# Substitutions in a minibinder against the Disabled PID domain

Target, the PID domain of Drosophila melanogaster protein Disabled: FGDGVQFKAKLIGILEVGEARGDRMCQEALQDLKMAIRAAGEHKQRITIHVTIDGLRLRDEKTGDSLYHHPVHKISFIAQDMTDSRAFGYIFGSPDSGHRFFGIKTDKAASQVVLAMRDLFQVVFELKKKEIEMARQQIQGKSLHDHSSQLAS

Starting binder, 81 residues: SDNPLISDQMVKEMREVLEVVQEILDKAREAKRKGIDPALARRIVLNMISILEVLRELFQGHPELYRRAQNFIDRFKALLQ

The two are predicted to dock like this:
């Protein structure tokens, strides 16, 4: 990921949801948010989406102010809008704090953000797999077998 | 699964990872029982808890794997008493 990637977008809205995952739930939430903003007559807030190794950050496009920072491991689901190739949403939260759905309208194809998030998940997972293999080597290592009190580090 | 963030391959690989985690837990229990290098064993246990907490959260969109990771966290924590 290096420096990360960014995407121009608009925030449609935020909605509390009952589950950490589910495409139908996300599609319904997206439509609910679109209906709500249309009914209110409000303009969508322009944002930039930054996908980095640290997670997903939403910034106000005009001011650069950080609006939200969502660590990658707190994002449980992402759904592309079935009716709009430039819309998607994601679920943020935990079982303890509850879950919120963020609806996003993208300037370009939403699939670009979805793929970037998928790649980020894979990178984090691969890093943790390496750490587990290192731990396996340590506990199977010479220091435990030889009754040595020193770490093999 | 139709979760775009967690591919079928990731699920398969996580199941394999949890087998390795089970192996590490078994060896940590053995080391504790035999009194072999308790400082190293404790450091490895603490490290595993930290790793598993991240993996647990990464798989919160997959209830089975979330629960299995939490179960291992609890079992590793029990070794610290």
């Amino acid at each position: 990921f290096g420096d990360g990637v960014q995407f121009k977008a608009k925030l449609i809205g935020i909605l509390e949801v009952g589950e950490a995952r589910g495409d139908r739930m996300c599609q319904e939430a997206l439509q609910d948010l679109k209906m709500a903003i249309r009914a209110a007559g409000e303009h969508k807030q322009r944002i930039t989406i930054h996908v980095t190794i640290d997670g997903l950050r939403l910034r106000d496009e005009k001011t650069g102010d950080s609006l939200y920072h969502h660590p990658v491991h707190k994002i449980s689901f992402i759904a592309q809008d079935m009716t709009d190739s430039r819309a998607f949403g994601y679920i943020f939260g935990s079982p303890d704090s509850g879950h919120r759905f963020f609806g996003i309208k993208t300037d370009k194809a939403a699939s670009q953000v979805v793929l970037a998030m998928r790649d980020l998940f894979q990178v984090v997972f691969e890093l943790k797999k390496k750490e587990i293999e290192m731990a396996r080597q340590q506990i199977q290592g010479k220091s435990l077998h030889d009754h040595s009190s020193q770490l093999a580090s | 699964s139709d979760n775009p963030l967690i591919s079928d391959q990731m699920v398969k690989e996580m199941r394999e990872v949890l087998e390795v985690v089970q192996e590490i837990l078994d060896k940590a229990r053995e080391a504790k029982r035999k009194g072999i290098d308790p400082a190293l064993a404790r450091r490895i246990v603490l490290n595993m808890i930290s790793i598993l907490e991240v993996l647990r959260e990464l798989f919160q969109g997959h209830p089975e794997l979330y629960r299995r990771a939490q179960n291992f966290i609890d079992r590793f924590k029990a070794l610290l008493q």

The site ran along a target helix bearing Phe121, Phe125, Ile132 and Ile139. The binder's first two helices covered this hydrophobic stripe, with salt bridges from binder Glu13 and Glu23 to target Lys129 and Arg136, respectively. The binder's N-terminal loop lay against the target strand from Ser76 to Ile78, and the loop after helix 2 reached target Arg21, His73 and His99. All structures and binding changes were predicted computationally, and none was measured.

## N3F

The N3F substitution was predicted to be neutral. In the N-terminal loop, Asn3 had hydrogen-bonded to the backbone of target Ser76. Phe3 instead met target Val114, Leu115 and Arg118 and formed a backbone hydrogen bond with Ile78, while binder Pro4 lost contacts. Gains and losses may have cancelled, and the starting binder remained the current lead.

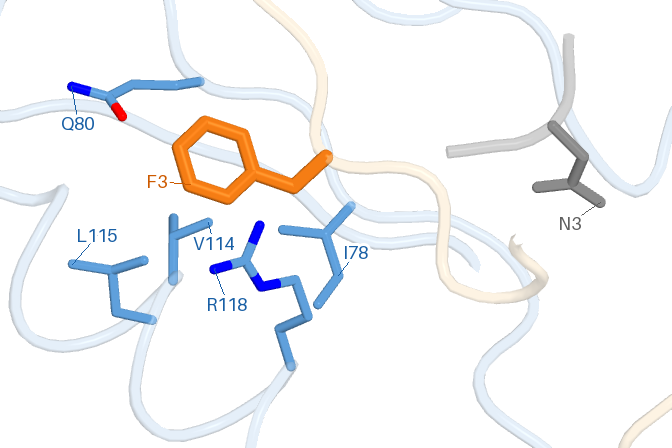
N3F near target Ile78, Val114, Leu115 and Arg118, with the old binder laid onto the new pose, the old side chain gray, the new one orange and target residues blue. The close-ups each come from a single predicted structure, whose polar contacts are dashed; the description keeps to bonds found in a majority of the models.

## V20Y and K27H

Pairing V20Y with K27H in helix 1 left predicted affinity about the same. Val20 had touched target Ile132 and Arg136, whereas Tyr20 kept only Arg136. His27 lay against target Ile139 and Gln140 as lysine had. Neither ring found a new partner, and neither was kept.

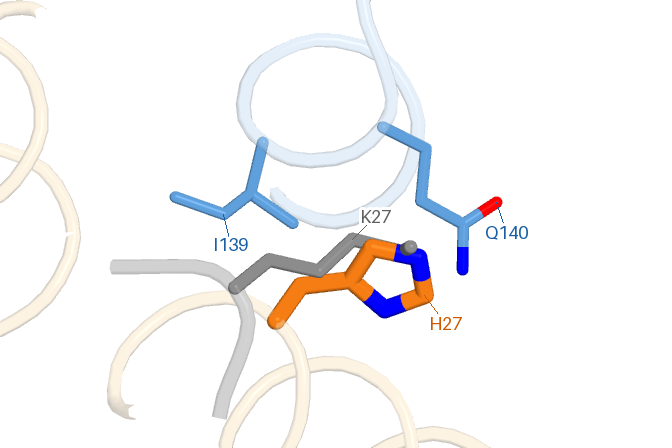
K27H beside target Ile139 and Gln140.

## M10N and L40M

With M10N and L40M, the modelled interface neither improved nor deteriorated. In helix 1, Asn10 retained methionine's contact with target Phe125, added Phe121 and hydrogen-bonded to Gln122. In helix 2, Met40 reached target Ser143, where leucine had only grazed Gln138. Contacts lost by binder Leu5 may have offset these additions, and the pair was set aside.

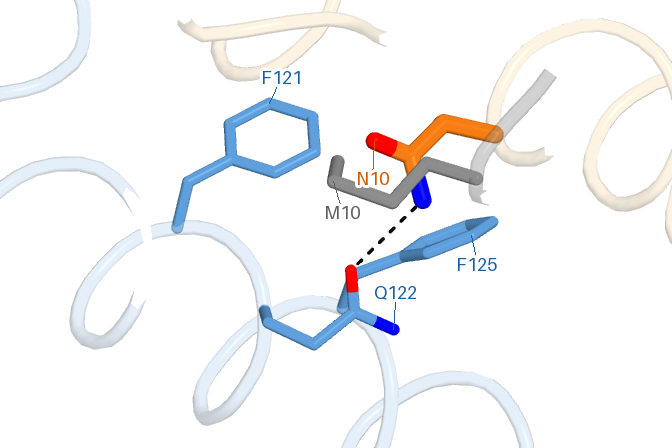
M10N among target Phe121, Gln122 and Phe125.

## K27S and Q60Y

The design carrying K27S and Q60Y was predicted to bind about as tightly as the current lead and did not replace it. Ser27 kept lysine's partners and hydrogen-bonded to target Gln140. In the loop after helix 2, Tyr60 gave up glutamine's hydrogen bonds to the target backbone at His73 and Gly93. It preserved the Ser76 contact and His99 hydrogen bond, however, and perhaps compensated by reaching target Ala20, Ser94 and Pro95.

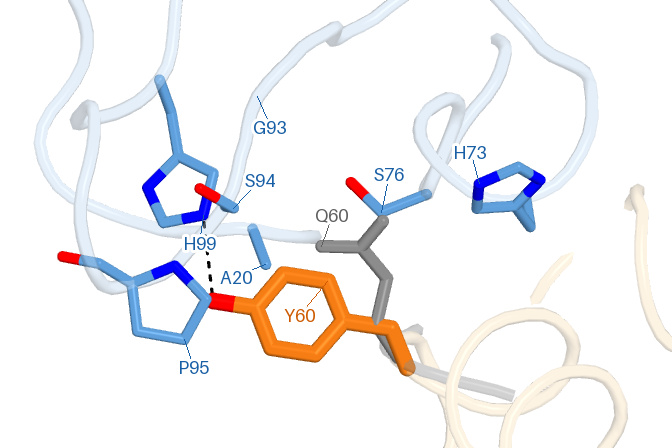
Q60Y with target Ala20, Ser76, Pro95 and His99.

## V17A

V17A made no appreciable difference to predicted affinity and was not adopted at this step. Val17, in helix 1, had rested against target Lys129, while the smaller alanine merely brushed Ile132. The valine contact therefore appeared dispensable.

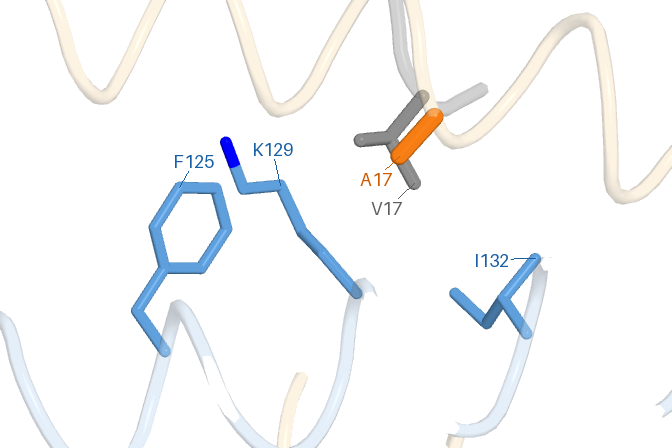
V17A near target Phe125, Lys129 and Ile132.

## K27L

By the model, the K27L design was about as likely to bind as the current lead, which was retained. Leucine touched target Ile139 and Gln140 just as lysine had, suggesting that the positive charge at this helix 1 position contributed little.

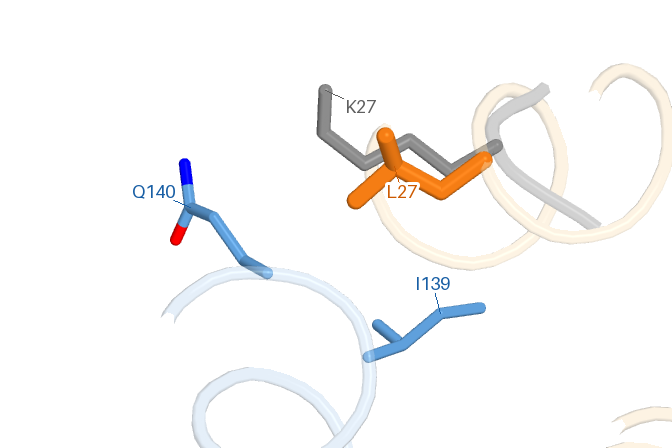
K27L alongside target Ile139 and Gln140.

## M10N

On its own, M10N was predicted to be neutral and was not kept. Methionine's hydrophobic contact with target Phe125 gave way to a hydrogen bond from the asparagine amide to target Gln122, apparently an even exchange.

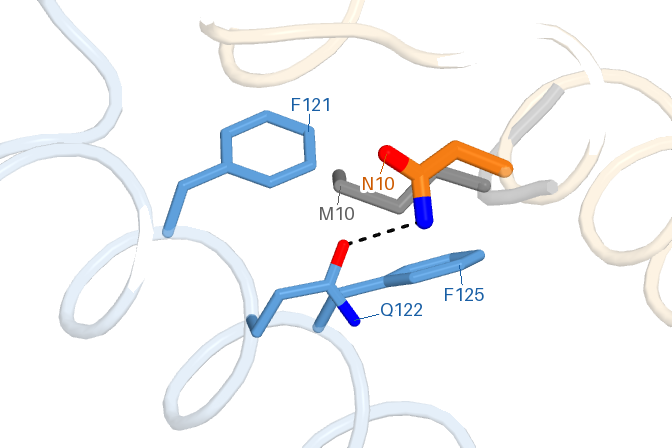
M10N with target Phe121, Gln122 and Phe125.

## N3Y and L58W

Predicted affinity held steady when N3Y was combined with L58W. Tyr3 left target Ser76 and Phe77 for Val114, Leu115 and Arg118, much as phenylalanine had. In helix 2, Trp58 preserved leucine's contacts with target Phe121, Val124 and Phe125 and added His73, including a backbone hydrogen bond. This hydrophobic patch seemed to tolerate a larger side chain, but the pair was not carried forward.

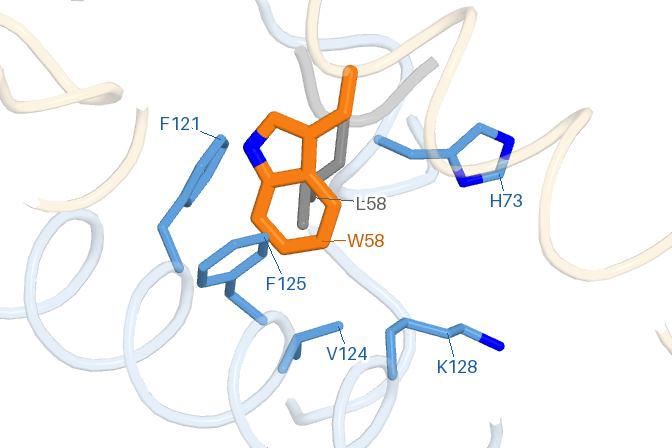
L58W against target His73, Phe121, Val124 and Phe125.

## L55E

L55E left the modelled interface about as favorable as before, and the current lead stood. Like leucine, the helix 2 glutamate lay against target Phe125 and Lys128. Its methylene groups may have stood in for the hydrophobic side chain, although no salt bridge to the lysine appeared.

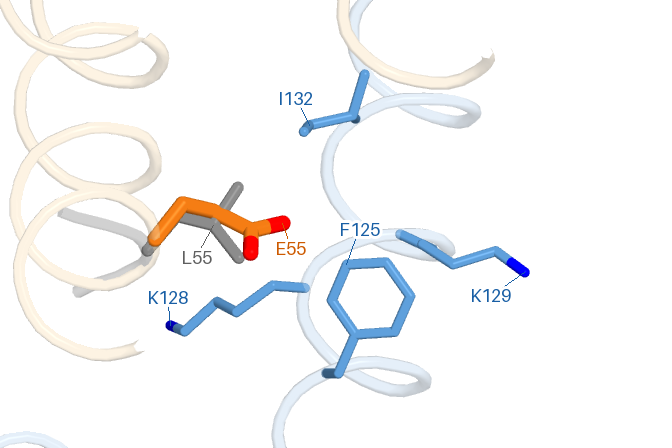
L55E near target Phe125, Lys128, Lys129 and Ile132.

## E13D

Predicted affinity fell with E13D, and glutamate was retained. In helix 1, Asp13 still touched target Phe125, formed the Lys129 salt bridge and sat near the like charge of Glu126, so its own contacts did not explain the decline. The binder's N-terminal loop also shifted, but similar shifts had accompanied neutral designs.

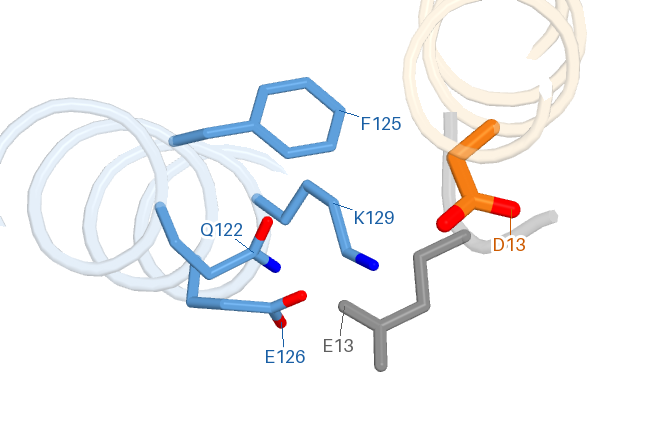
E13D among target Gln122, Phe125, Glu126 and Lys129.

## A31M and G61T

The design combining A31M and G61T was predicted to bind more tightly and became the current lead. Ala31, late in helix 1, had lacked a stable partner, whereas methionine reached target Ile139 and Lys142. In the loop after helix 2, Thr61 exchanged glycine's backbone hydrogen bond to target Arg21 for contacts with Ala20, Arg21 and Ser76. Binder Asp37 also gained a salt bridge to target Lys142. The larger side chains plausibly filled space at opposite ends of the interface, though their contributions could not be separated.

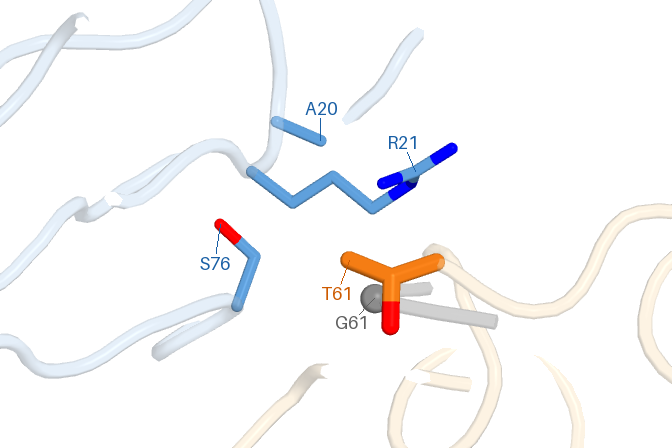
G61T beside target Ala20, Arg21 and Ser76.

## L40W

Added to this new lead, L40W was predicted to be neutral. Leu40 in helix 2 had by now come to touch target Lys142, and tryptophan extended that contact to Gln138 and Ile139. Binder Asp37 lost its packing against target Lys142, which may have helped offset the added surface. Leucine was kept.

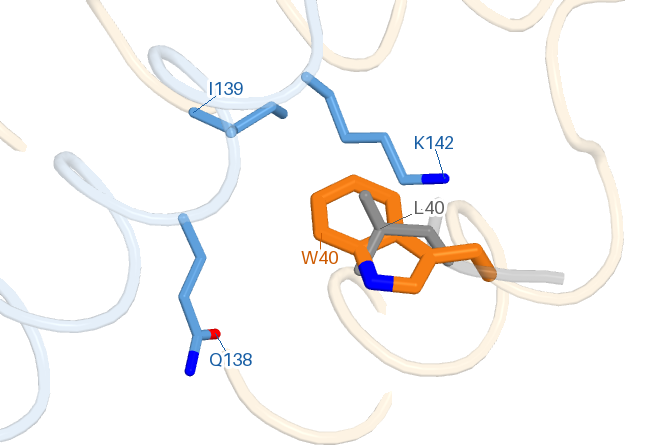
L40W with target Gln138, Ile139 and Lys142.

## Q60D

The modelled interface deteriorated sharply with Q60D, which was discarded. Gln60 had touched target Ser76 and hydrogen-bonded to His99 and the Gly93 backbone. Aspartate lost all of these, lying against target His73 and forming a salt bridge with Lys74. Being shorter and lacking a side-chain hydrogen-bond donor, it probably could not anchor the loop in the same way, even with a new charge pair.

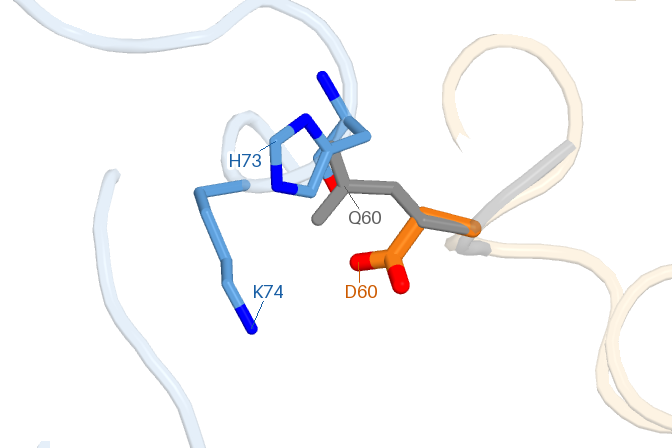
Q60D near target His73 and Lys74, with the old binder laid onto the new pose.

## M14L

M14L had little effect on predicted affinity and was not retained. Methionine and leucine both met target Phe125 from helix 1, suggesting that either hydrophobic side chain suited the aromatic ring.

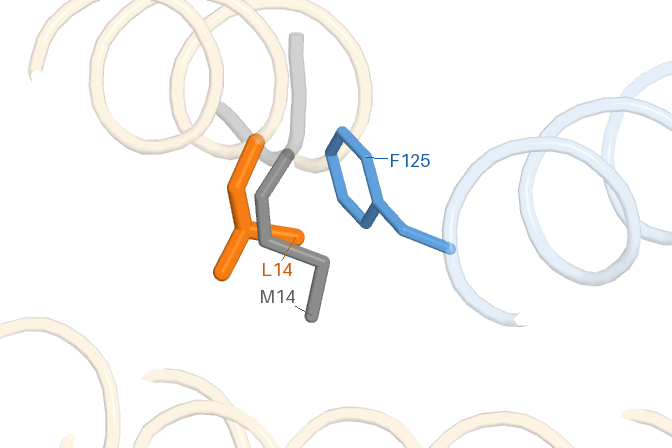
M14L next to target Phe125.

## K34A

The K34A design was no more or less likely to bind, by the model, and the current lead was unchanged. Lys34, at the end of helix 1, had made no persistent target contact, and alanine only skimmed target His147 and Ser148, consistent with a peripheral position.

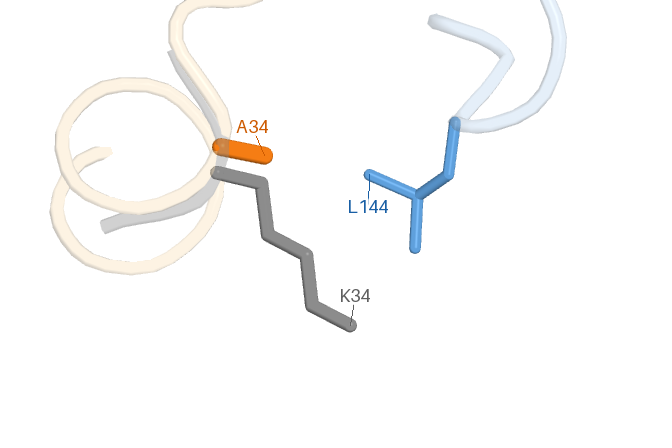
K34A shown with target Leu144.

## R33F

R33F was predicted to be neutral and was not carried forward. Neither arginine nor phenylalanine engaged the target consistently from this helix 1 position, which probably explained why so large a chemical change mattered so little.

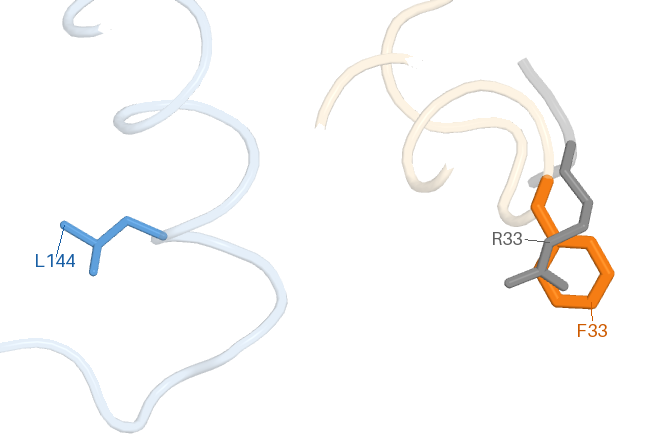
R33F shown with target Leu144.

## V17L and Q60G

The design with V17L and Q60G was predicted to bind far more weakly and was dropped. Leu17 kept valine's contact with target Lys129 and added Ile132. Gly60 made a backbone hydrogen bond to target Arg21 but lost glutamine's interactions with Ser76, Gly93 and His99. The resemblance to Q60D pointed to position 60 as the likelier cause, although V17L was not examined alone.

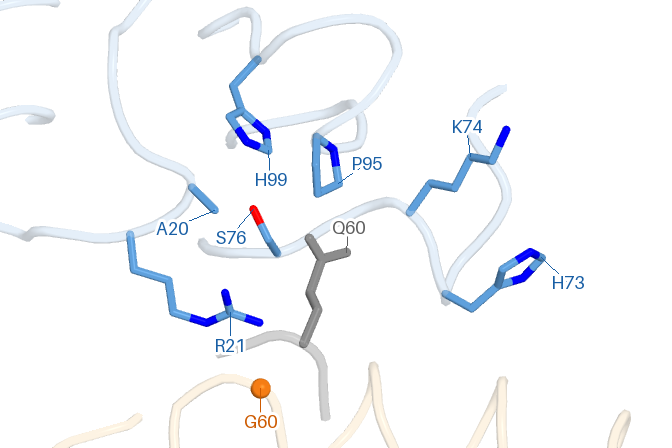
Q60G with target Arg21, Ser76, Pro95 and His99.

## V17A in the A31M and G61T background

In this background, V17A was predicted to be slightly beneficial and joined the current lead. Alanine again gave up valine's firm contact with target Lys129, only grazing that residue and Ile132, while binder Met10 gained target Phe121 and binder Gln60 gained target Pro95. The smaller residue may have let the binder settle differently. Since it had been neutral in the starting binder, any benefit seemed to depend on context.

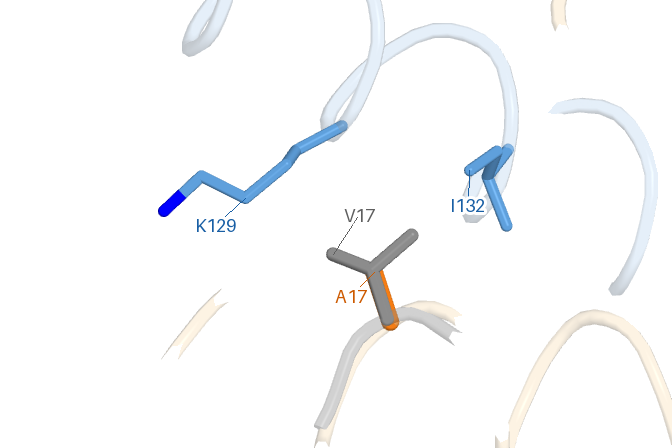
V17A near target Lys129 and Ile132.

## K27Y

Predicted affinity rose slightly with K27Y, which was carried forward. Lys27 had touched target Ile139, and tyrosine kept this contact while reaching Leu144. Binder Glu30 and Ile36 also met that leucine, although the N-terminal loop lost some contacts. The ring may have bridged the two hydrophobic target residues. Histidine, serine and leucine had not done so, but they were tried only in the starting background.

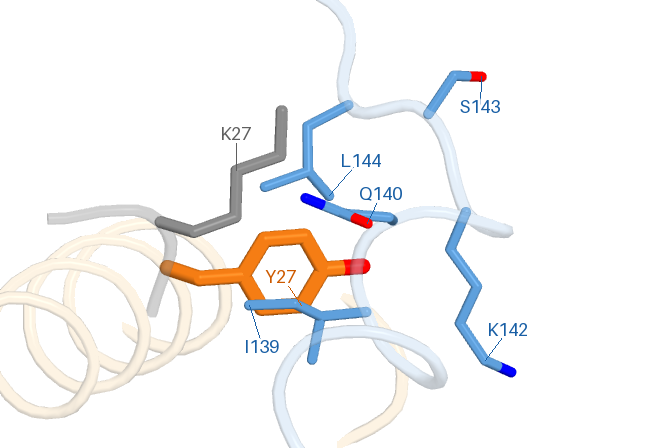
K27Y among target Ile139, Gln140, Lys142 and Leu144.

## V17A, K27Y, A31M and G61T together

The best design overall carried these four substitutions: SDNPLISDQMVKEMREALEVVQEILDYAREMKRKGIDPALARRIVLNMISILEVLRELFQTHPELYRRAQNFIDRFKALLQ

It was predicted to bind far more tightly than the starting binder, and its interface was modelled with confidence.

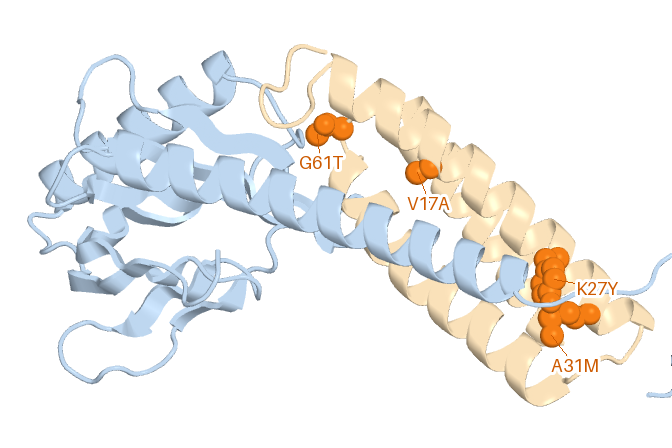
The final complex, with the target pale blue, the binder pale orange and the side chains changed by V17A, K27Y, A31M and G61T as orange spheres.

## What the predictions favored for this target

The predictions favored a hydrophobic face along the target helix. Binder Leu5, Met10, Met14, Leu55, Leu58 and Phe59 surrounded target Phe121 and Phe125, while binder Val20, Val21, Ile24 and Ile51 covered the stretch from target Ile132 to Ile139. This face tolerated several substitutions, even polar ones at positions 10 and 55. Gains came mainly at its ends, with Met31 and Thr61 as a pair and, slightly, with the aromatic Tyr27. A small residue at position 17 was neutral or slightly favorable.

Binder position 60 appeared the most sensitive of those tried. The model favored a side chain long enough to touch target Ser76 and hydrogen-bond to His99, as glutamine and tyrosine did. It also preferred glutamate at binder position 13, opposite target Lys129. Added bulk at binder positions 3, 20, 40 and 58 brought no evident predicted gain, nor did changes at the peripheral positions 33 and 34. The substitutions to avoid, by these predictions, were aspartate at position 13 and aspartate or, probably, glycine at position 60.